Substitutions in a minibinder against a flatworm PWI domain-containing protein

The target was a PWI domain-containing protein from Platyhelminthes, the flatworms, and the sequence used may represent a single domain of it.

Target sequence: MEQRAAKPTLSWLPPSATSSQKPLPPPPEEPHVSRLSTAEKKAVIKRIIEQIPTAKEDLFAYPIDWAIVDSEFVNTRIRPWVDKKIVAYIGESEATLSNFICEQVLEHNPPTKILTEIAMVLDEEAEVFVVKMWRLLIYVIAEKKLGLSV

The starting design was a three-helix minibinder of 68 residues: RERLNLTPEEEERYSAEAARLLEEEMRDIDERYGAGSRRARRLVAFSQFVYSQIREQYGPAAVVEFFQ

This is the structural model for those sequences.
């Protein structure tokens, strides 16, 4: 059973994904994740996801560790998701929109600014897009800090 | 992302290339989606917005880098 199962979950996250209203606390452990079993890795992932805020206002206020968000991080972890969603919305890739969004994230711009700007193209879908992107951003930062991505 | 200091000759050169790249982008959008279509108008307006923001903050060389 997912905690808060009635709330939207991040569809790109593992099947056990859930969301929480609380700020994401740091995981209590710093294990070498390369030593964890598959089941243990899934449990850590589930805990991370459960702690990501679900309400937009709480999500957008969540403190981002921007020191982690550099060009390599954005281009390997964020851009593929962005490109995929833009193709889903527009029907094909749009480099100007994709590059703008990724640059806004890289420049540490607030999500409300990004939302307002991309609404020029995405209209009412802009909010869902930025909410999902911010959930991804928080998750991938936590994943990287724990070394889960290897 | 600091604005580069350009000579007057460099400024003119980058400004001309930046304008050319924006015009090419707008033309490509119109060709792909149909000039005057809602999608084309919105993507053209967005590209013009991006051009203006980057040029204002970082200058024409950054525009060239973004659109090339």
């Amino acid at each position: 059973m997912e905690q808060r199962a009635a709330k939207p979950t991040l569809s790109w996250l593992p099947p056990s994904a859930t969301s929480s209203q609380k700020p994401l606390p740091p995981p209590p452990e710093e294990p070498h994740v390369s030593r964890l079993s598959t089941a243990e890795k899934k449990a850590v992932i589930k805990r991370i996801i459960e702690q990501i805020p679900t309400a937009k206002e709480d999500l957008f206020a969540y403190p981002i560790d921007w020191a982690i968000v550099d060009s390599e991080f954005v281009n390997t972890r964020i851009r593929p998701w962005v490109d995929k969603k833009i193709v889903a919305y527009i029907g094909e890739s749009e480099a100007t929109l994709s590059n703008f969004i990724c640059e806004q994230v890289l420049e540490h711009n607030p999500p409300t600014k990004i939302l307002t700007e991309i609404a020029m193209v995405l209209d009412e879908e802009a909010e869902v897009f930025v909410v999902k992107m911010w959930r991804l951003l928080i998750y991938v930062i936590a994943e990287k800090k724990l070394g889960l991505s290897v | 992302r600091e604005r580069l200091n350009l000579t007057p000759e460099e400024e003119e050169r980058y400004s001309a290339e930046a304008a050319r790249l924006l015009e090419e982008e707008m033309r490509d959008i119109d060709e792909r989606y149909g000039a005057g279509s809602r999608r084309a108008r919105r993507l053209v307006a967005f590209s013009q917005f991006v051009y203006s923001q980057i040029r204002e903050q970082y200058g024409p060389a950054a525009v060239v880098e973004f659109f090339q």

The site on the target combined nonpolar helical residues (Ile90, Leu97, Phe100, Met120 and Val121) with polar Thr96 and Asn99. It also held acidic residues, Glu92, Glu94 and Asp123 in loops and Glu107 and Glu117 in helices. Nothing was measured in a laboratory: every structure and outcome was a computed prediction. Each mutant was made by substituting binder residues in the best design so far and was compared with that design.

1. The first mutant combined p.Glu25His and p.Tyr33Phe in helix 1. Glu25 had hydrogen-bonded to target Thr96 while lying near the like charge of Glu94. Tyr33 had rested against target Ile90, Glu92 and Glu94, hydrogen-bonding to both glutamates. The mutant was predicted to show stronger binding than the starting design, and both substitutions were carried forward. His25 hydrogen-bonded to target Glu94 and Thr96 and leaned on the latter, Phe33 stayed against the glutamates, and binder Leu43 gained contact with target Ile90. Replacing a charge repulsion with a hydrogen bond was a plausible source of the gain, although neither substitution was tested alone.

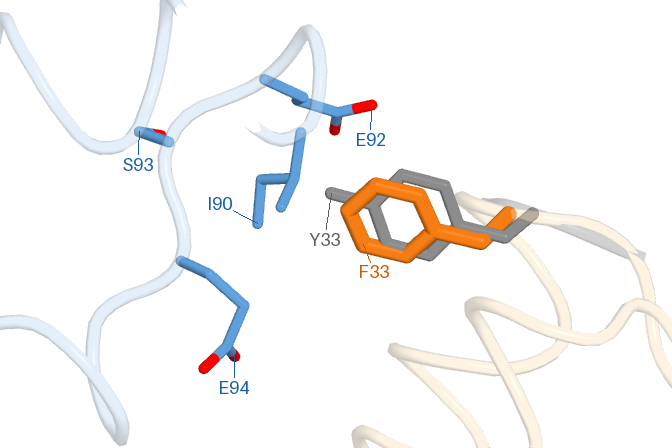
The p.Tyr33Phe substitution, with the old binder laid onto the new pose, showing the old side chain in gray, the new one in orange and target Ile90, Glu92, Ser93 and Glu94 in blue. These views use one predicted model apiece and draw its polar contacts as dashes; the description keeps to bonds found in a majority of the models.

2. The substitutions p.Leu4Phe and p.Ala45Pro altered a loop and helix 2, respectively. Leu4 had made no lasting contact with the target, and Ala45 had only grazed its Met120. Per the model, the pair probably left affinity about the same, and it was not kept. Phe4 and Pro45 engaged the target as little as their predecessors. Binder Phe33 exchanged target Glu94 for Ile90, and binder Arg42 lost its hydrogen bond to the Met120 backbone. Proline often distorts a helix, but no net cost was apparent here.

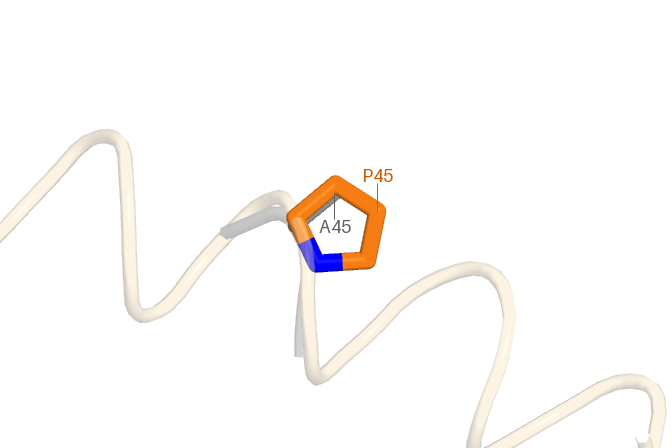
The p.Ala45Pro substitution, with no target residue near enough to be drawn.

3. The single substitution p.Arg42Tyr replaced a helix 2 arginine that had formed a salt bridge with target Asp123 and a hydrogen bond to the backbone of Met120. It seemed from the prediction that this mutant bound far less strongly than the best design so far, and it was discarded. The binder could not be placed on the target with confidence, so the contacts of Tyr42 were unknown. A rigid, neutral ring presumably could not stand in for a flexible, charged side chain that reached both an acid and the backbone.

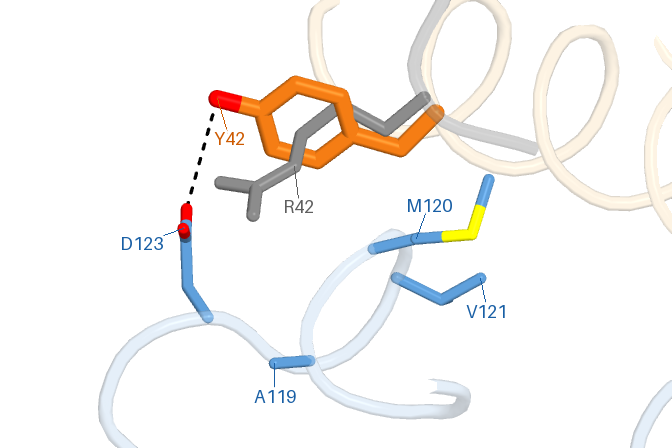
The p.Arg42Tyr substitution beside target Ala119, Met120, Val121 and Asp123.

4. Next, p.Arg42Val was paired with p.Phe66Tyr. Arg42 had bonded to target Asp123 and Met120, while Phe66 in helix 3 had lain against target Thr96, Asn99 and Phe100. The mutant was expected to show much weaker binding than the best design so far and was set aside. Again no reliable arrangement of the complex emerged. Losing the arginine could have been enough, as in mutant 3, so the effect of adding a hydroxyl at position 66 remained unresolved.

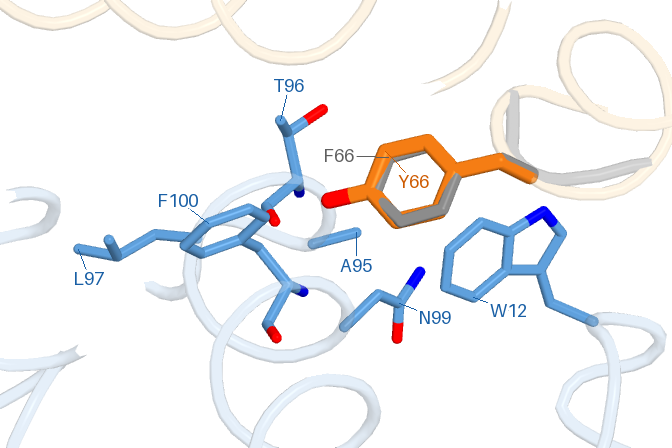
The p.Phe66Tyr substitution, with the mutant laid onto the earlier design's pose, near target Thr96, Leu97, Asn99 and Phe100.

5. This mutant carried p.Phe33Met and p.Ala62Lys. The Phe33 ring had contacted target Glu92 and Glu94, whereas Ala62 in helix 3 had no regular partner on the target. Per the model, the pair probably lowered affinity, and it was not retained. Met33 reached only Glu92, Lys62 stayed out of the interface, and binder Arg32 lost its hydrogen bond to the backbone of target Ser93. A flat ring may have supported this target loop better than a flexible chain, though a contribution from Lys62 could not be excluded.

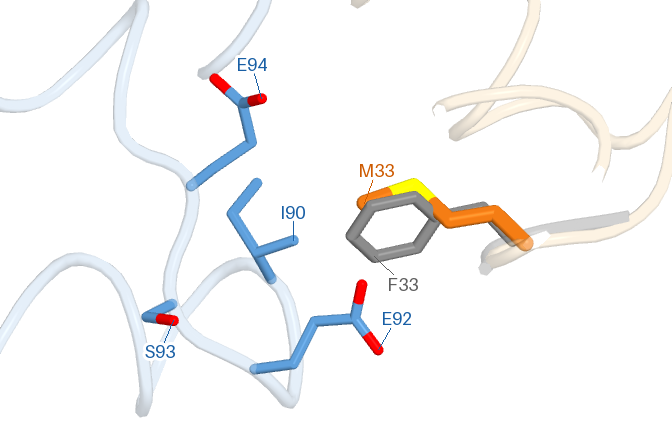
The p.Phe33Met substitution with target Ile90, Glu92, Ser93 and Glu94.

6. The substitution p.Arg38His replaced the other helix 2 arginine that had formed a salt bridge with target Asp123. In the prediction, the mutant seemed to bind about as strongly as the best design so far, so Arg38 stayed. His38 only brushed Asp123, and contact with target Ile90 passed from binder Leu43 to Phe33. This salt bridge appeared dispensable, perhaps because Arg42 still served the same aspartate. Comparison with mutant 3 suggested that arginines sharing a partner could differ greatly in value.

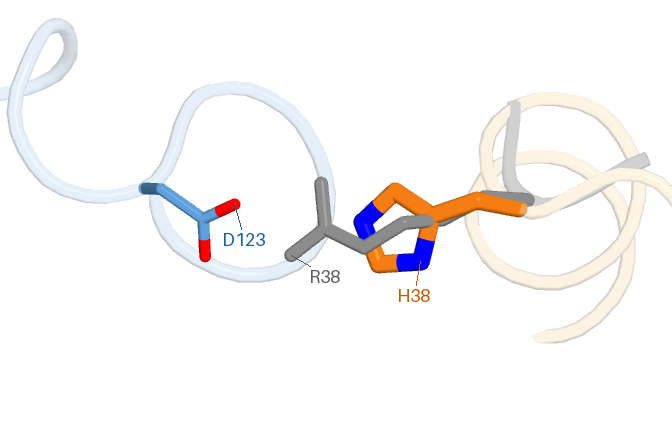
The p.Arg38His substitution next to target Asp123.

7. Adjacent residues were changed by p.Arg32Tyr and p.Phe33Arg. Arg32 had made salt bridges with target Glu92 and Glu94 and a hydrogen bond to the Ser93 backbone, and Phe33 had rested on both glutamates. The mutant was predicted to show far weaker binding than the best design so far and was dropped. Tyr32 hydrogen-bonded to Glu92 and Arg33 formed a salt bridge with it, but neither held Ser93 or Glu94. Binder His25 also lost its bond to target Glu94 and its packing against Thr96, and binder Leu43 left target Ile90. Moving the charge along by one position apparently undid a network that depended on geometry.

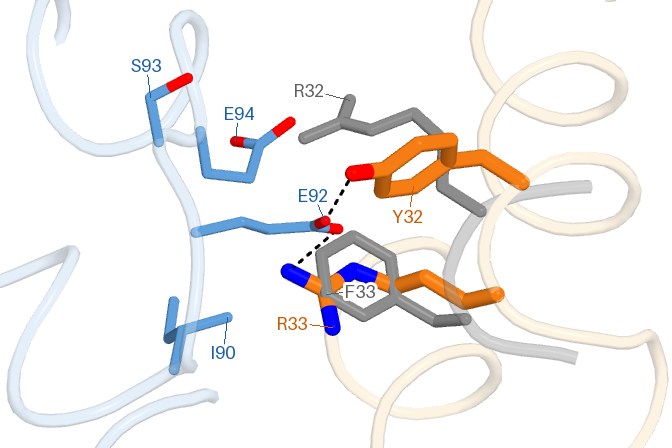
The p.Arg32Tyr and p.Phe33Arg substitutions with target Ile90, Glu92, Ser93 and Glu94.

8. The substitution p.Phe49Tyr added a hydroxyl to a helix 2 ring that had lain against target Glu117 and Met120. Per the model, it probably boosted affinity, and it was carried forward. Tyr49 preserved both contacts and added a hydrogen bond to Glu117. Since no other contact changed, the likely explanation was that tyrosine suited a mixed surface, offering its ring to the methionine and its hydroxyl to the carboxylate.

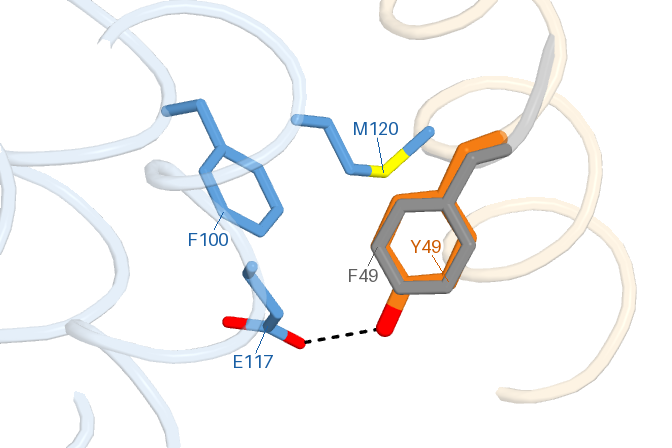
The p.Phe49Tyr substitution among target Phe100, Glu117 and Met120.

9. Here p.Phe33Arg was combined with p.Phe67Glu. In the best design so far, Phe33 had contacted target Glu92, and Phe67 in helix 3 had scarcely reached target Thr96. It seemed from the model that the mutant bound much less strongly, and it was rejected. Arg33 made a salt bridge with Glu92 and a hydrogen bond to the backbone of target Ile90, while Glu67 remained marginal. Binder Arg32, however, lost its bond to target Ser93, as in mutant 5. The new polar contacts may have failed to make up for the ring, or Glu67 may have been unfavorable near an acidic site.

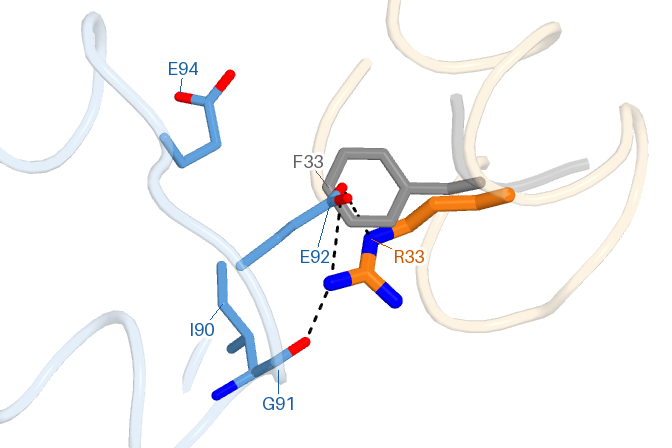
The p.Phe33Arg substitution with target Ile90, Gly91, Glu92 and Glu94.

10. The substitution p.Leu43Glu changed a helix 2 leucine that had nestled against target Ile90, Glu94 and Val121. The mutant was expected to show far weaker binding than the best design so far, and leucine was retained. Glu43 lost both nonpolar partners and sat near the like charge of Glu94, while binder Arg39 lost its hold on target Ile90. Charge repulsion and the loss of hydrophobic contact probably acted together.

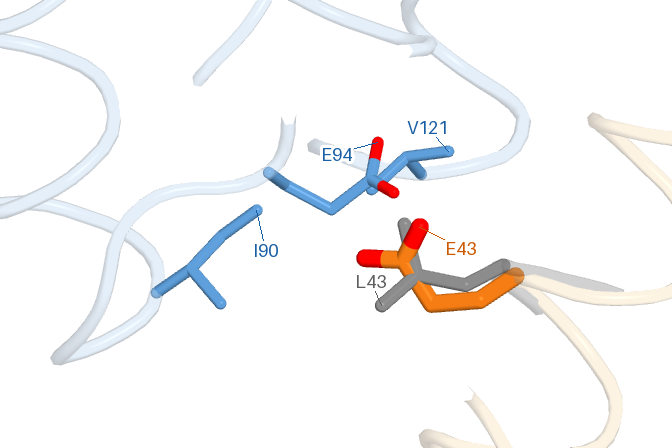
The p.Leu43Glu substitution beside target Ile90, Glu94 and Val121.

11. The substitutions p.Glu2Met and p.Glu65Lys replaced glutamates in the N-terminal loop and helix 3, neither of which had consistently touched the target. Per the model, they probably did not alter affinity appreciably, and they were not adopted. Neither new residue found a stable partner, although binder Arg1 came to rest on target Glu103. Making the binder more positive away from the interface appeared to offer little.

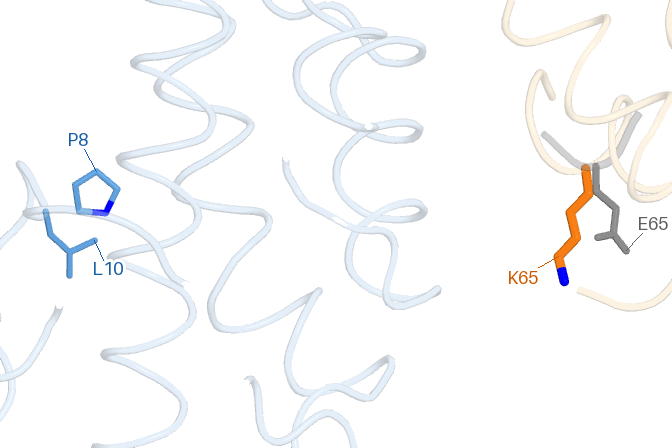
The p.Glu65Lys substitution with target Pro8 and Leu10.

12. This mutant joined p.Arg1Trp to p.Phe66Met. Arg1 had lacked a persistent target contact, while Phe66 had spanned target Thr96, Asn99 and Phe100. As modelled, the mutant seemed to bind far less strongly than the best design so far, and it was not kept. Trp1 touched target Glu103 and made a backbone hydrogen bond with Glu107, but Met66 retained only Asn99. Target Thr96 also lost binder Phe46 while gaining Phe67. The loss of broad aromatic contact at position 66 was the likelier cause, though it was not isolated.

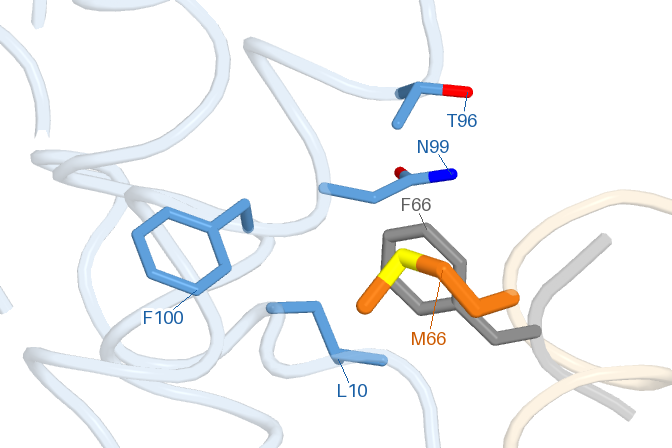
The p.Phe66Met substitution with target Leu10, Thr96, Asn99 and Phe100.

13. The substitution p.Ile29Val shortened a helix 1 side chain that had made no sustained contact with the target. The mutant was predicted to show binding on par with the best design so far, and isoleucine stayed. Val29 only skimmed target Glu94, consistent with a position that contributed little directly to the interface.

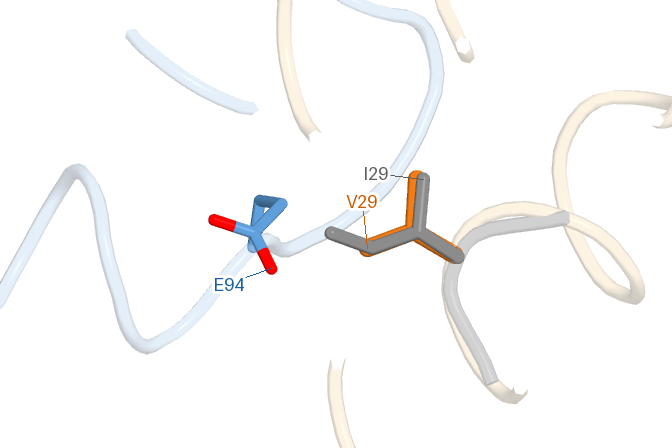
The p.Ile29Val substitution near target Glu94.

14. The substitutions p.Arg39Leu and p.Gln57Lys both lay in helix 2. Arg39 had leaned on target Ile90 and hydrogen-bonded to its backbone, whereas Gln57 had no settled contact. Per the model, the pair probably raised affinity, and both were carried forward. Leu39 kept the Ile90 contact without the hydrogen bond, Lys57 found no partner, and binder Arg42 now also pressed against target Val121 and Asp123. Leucine may have matched the nonpolar isoleucine better and let Arg42 settle, but the credit could not be divided between the substitutions.

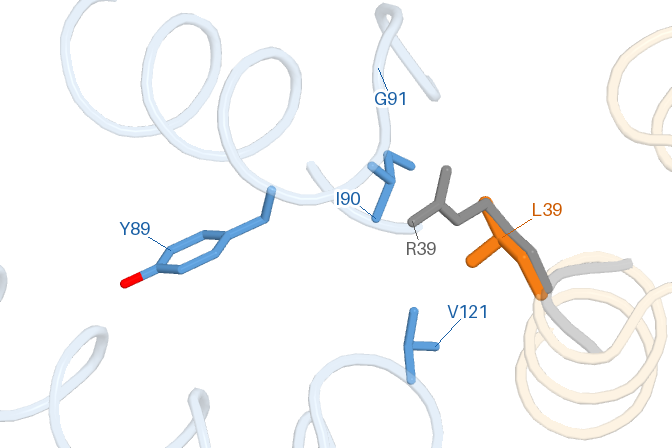
The p.Arg39Leu substitution with target Tyr89, Ile90, Gly91 and Val121.

15. Neighboring tyrosines were introduced by p.Arg42Tyr and p.Leu43Tyr. Arg42 had engaged target Met120, Val121 and Asp123, and Leu43 had touched target Glu94 and Val121. The computed result suggested much weaker binding than that of the best design so far, and the mutant was discarded. Tyr42 made only glancing contacts. Tyr43 lay against target Glu94, Leu97 and Val121, hydrogen-bonding to Glu94 and the Leu97 backbone, but binder Phe33 and Leu39 lost Glu94 and Ile90, respectively. The missing arginine probably outweighed the new bonds, and the bulk of Tyr43 may have added to the cost.

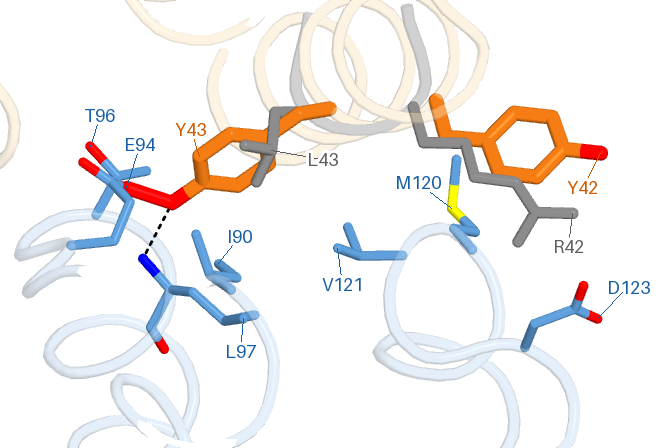
The p.Arg42Tyr and p.Leu43Tyr substitutions among target Ile90, Glu94, Leu97, Met120, Val121 and Asp123.

16. The next mutant carried p.His25Ser and p.Phe46Ala. His25 had hydrogen-bonded to target Glu94 and Thr96, and Phe46 in helix 2 had sat among target Thr96, Leu97, Phe100, Met120 and Val121. The mutant was expected to show far weaker binding than the best design so far and was set aside. Ser25 no longer held the target, Ala46 hardly reached Met120 and Val121, and surrounding contacts were rearranged. Removing the ring probably left the nonpolar center of the site unfilled, although the lost histidine bonds could also have mattered.

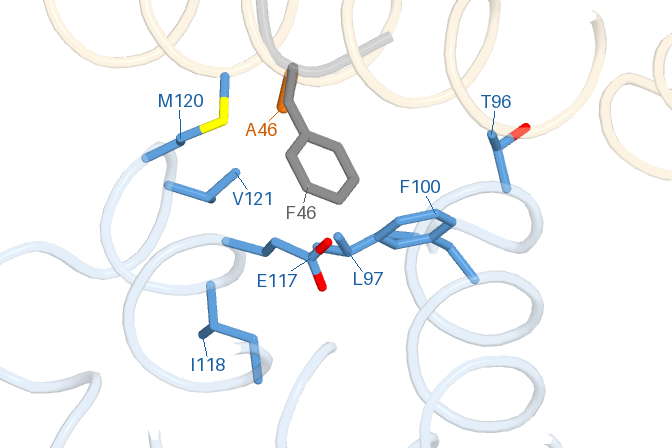
The p.Phe46Ala substitution with target Thr96, Leu97, Phe100, Met120 and Val121.

17. The substitution p.Val50Thr exchanged a methyl group for a hydroxyl in a helix 2 residue that had contacted target Phe100. Per the model, it probably lowered affinity, and valine was retained. Thr50 still touched Phe100, so the contacts alone did not explain the result. Placing a polar group against a nonpolar ring may have carried a desolvation cost.

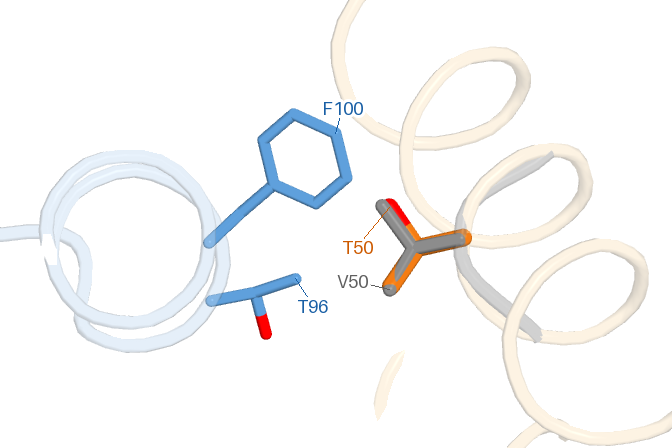
The p.Val50Thr substitution beside target Thr96 and Phe100.

The best design overall was mutant 14, which contained p.Glu25His, p.Tyr33Phe, p.Arg39Leu, p.Phe49Tyr and p.Gln57Lys. It was predicted to bind far more strongly than the starting design, and its interface was modelled with confidence.

Final sequence: RERLNLTPEEEERYSAEAARLLEEHMRDIDERFGAGSRLARRLVAFSQYVYSQIREKYGPAAVVEFFQ

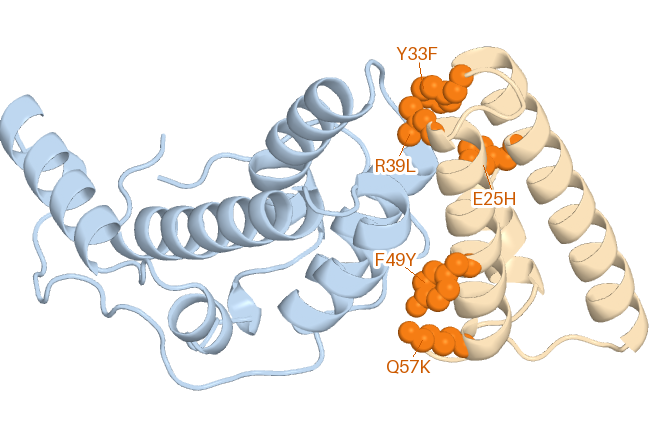
The whole final complex, with the target in pale blue, the binder in pale orange and the side chains that differ from the start as orange spheres.

Taken together, the predictions favored a binder with a nonpolar center and precisely placed polar groups around it. Binder Phe46 and Phe66 covered the target surface around Thr96 and Phe100, while aliphatic Leu39, Leu43 and Val50 met target Ile90, Val121 and Phe100, respectively. Arginine was favored at position 42, linking target Asp123 with the Met120 backbone, and tyrosine at 49, bonding to target Glu117. Along the target loop from Glu92 to Glu94, the preferred combination was binder His25, Arg32 and Phe33, although none was varied alone. Binder Tyr58 bonded to target Glu107 but was never tested.

The predictions disfavored replacing Arg42, placing an acid beside target Glu94 and making position 50 polar. Mutants lacking the ring at 33, 46 or 66 also fared worse, always with a second substitution present. Despite the acidity of the site, extra positive charge was not enough in itself, and new salt bridges or hydrogen bonds brought no predicted gain when these established contacts were given up.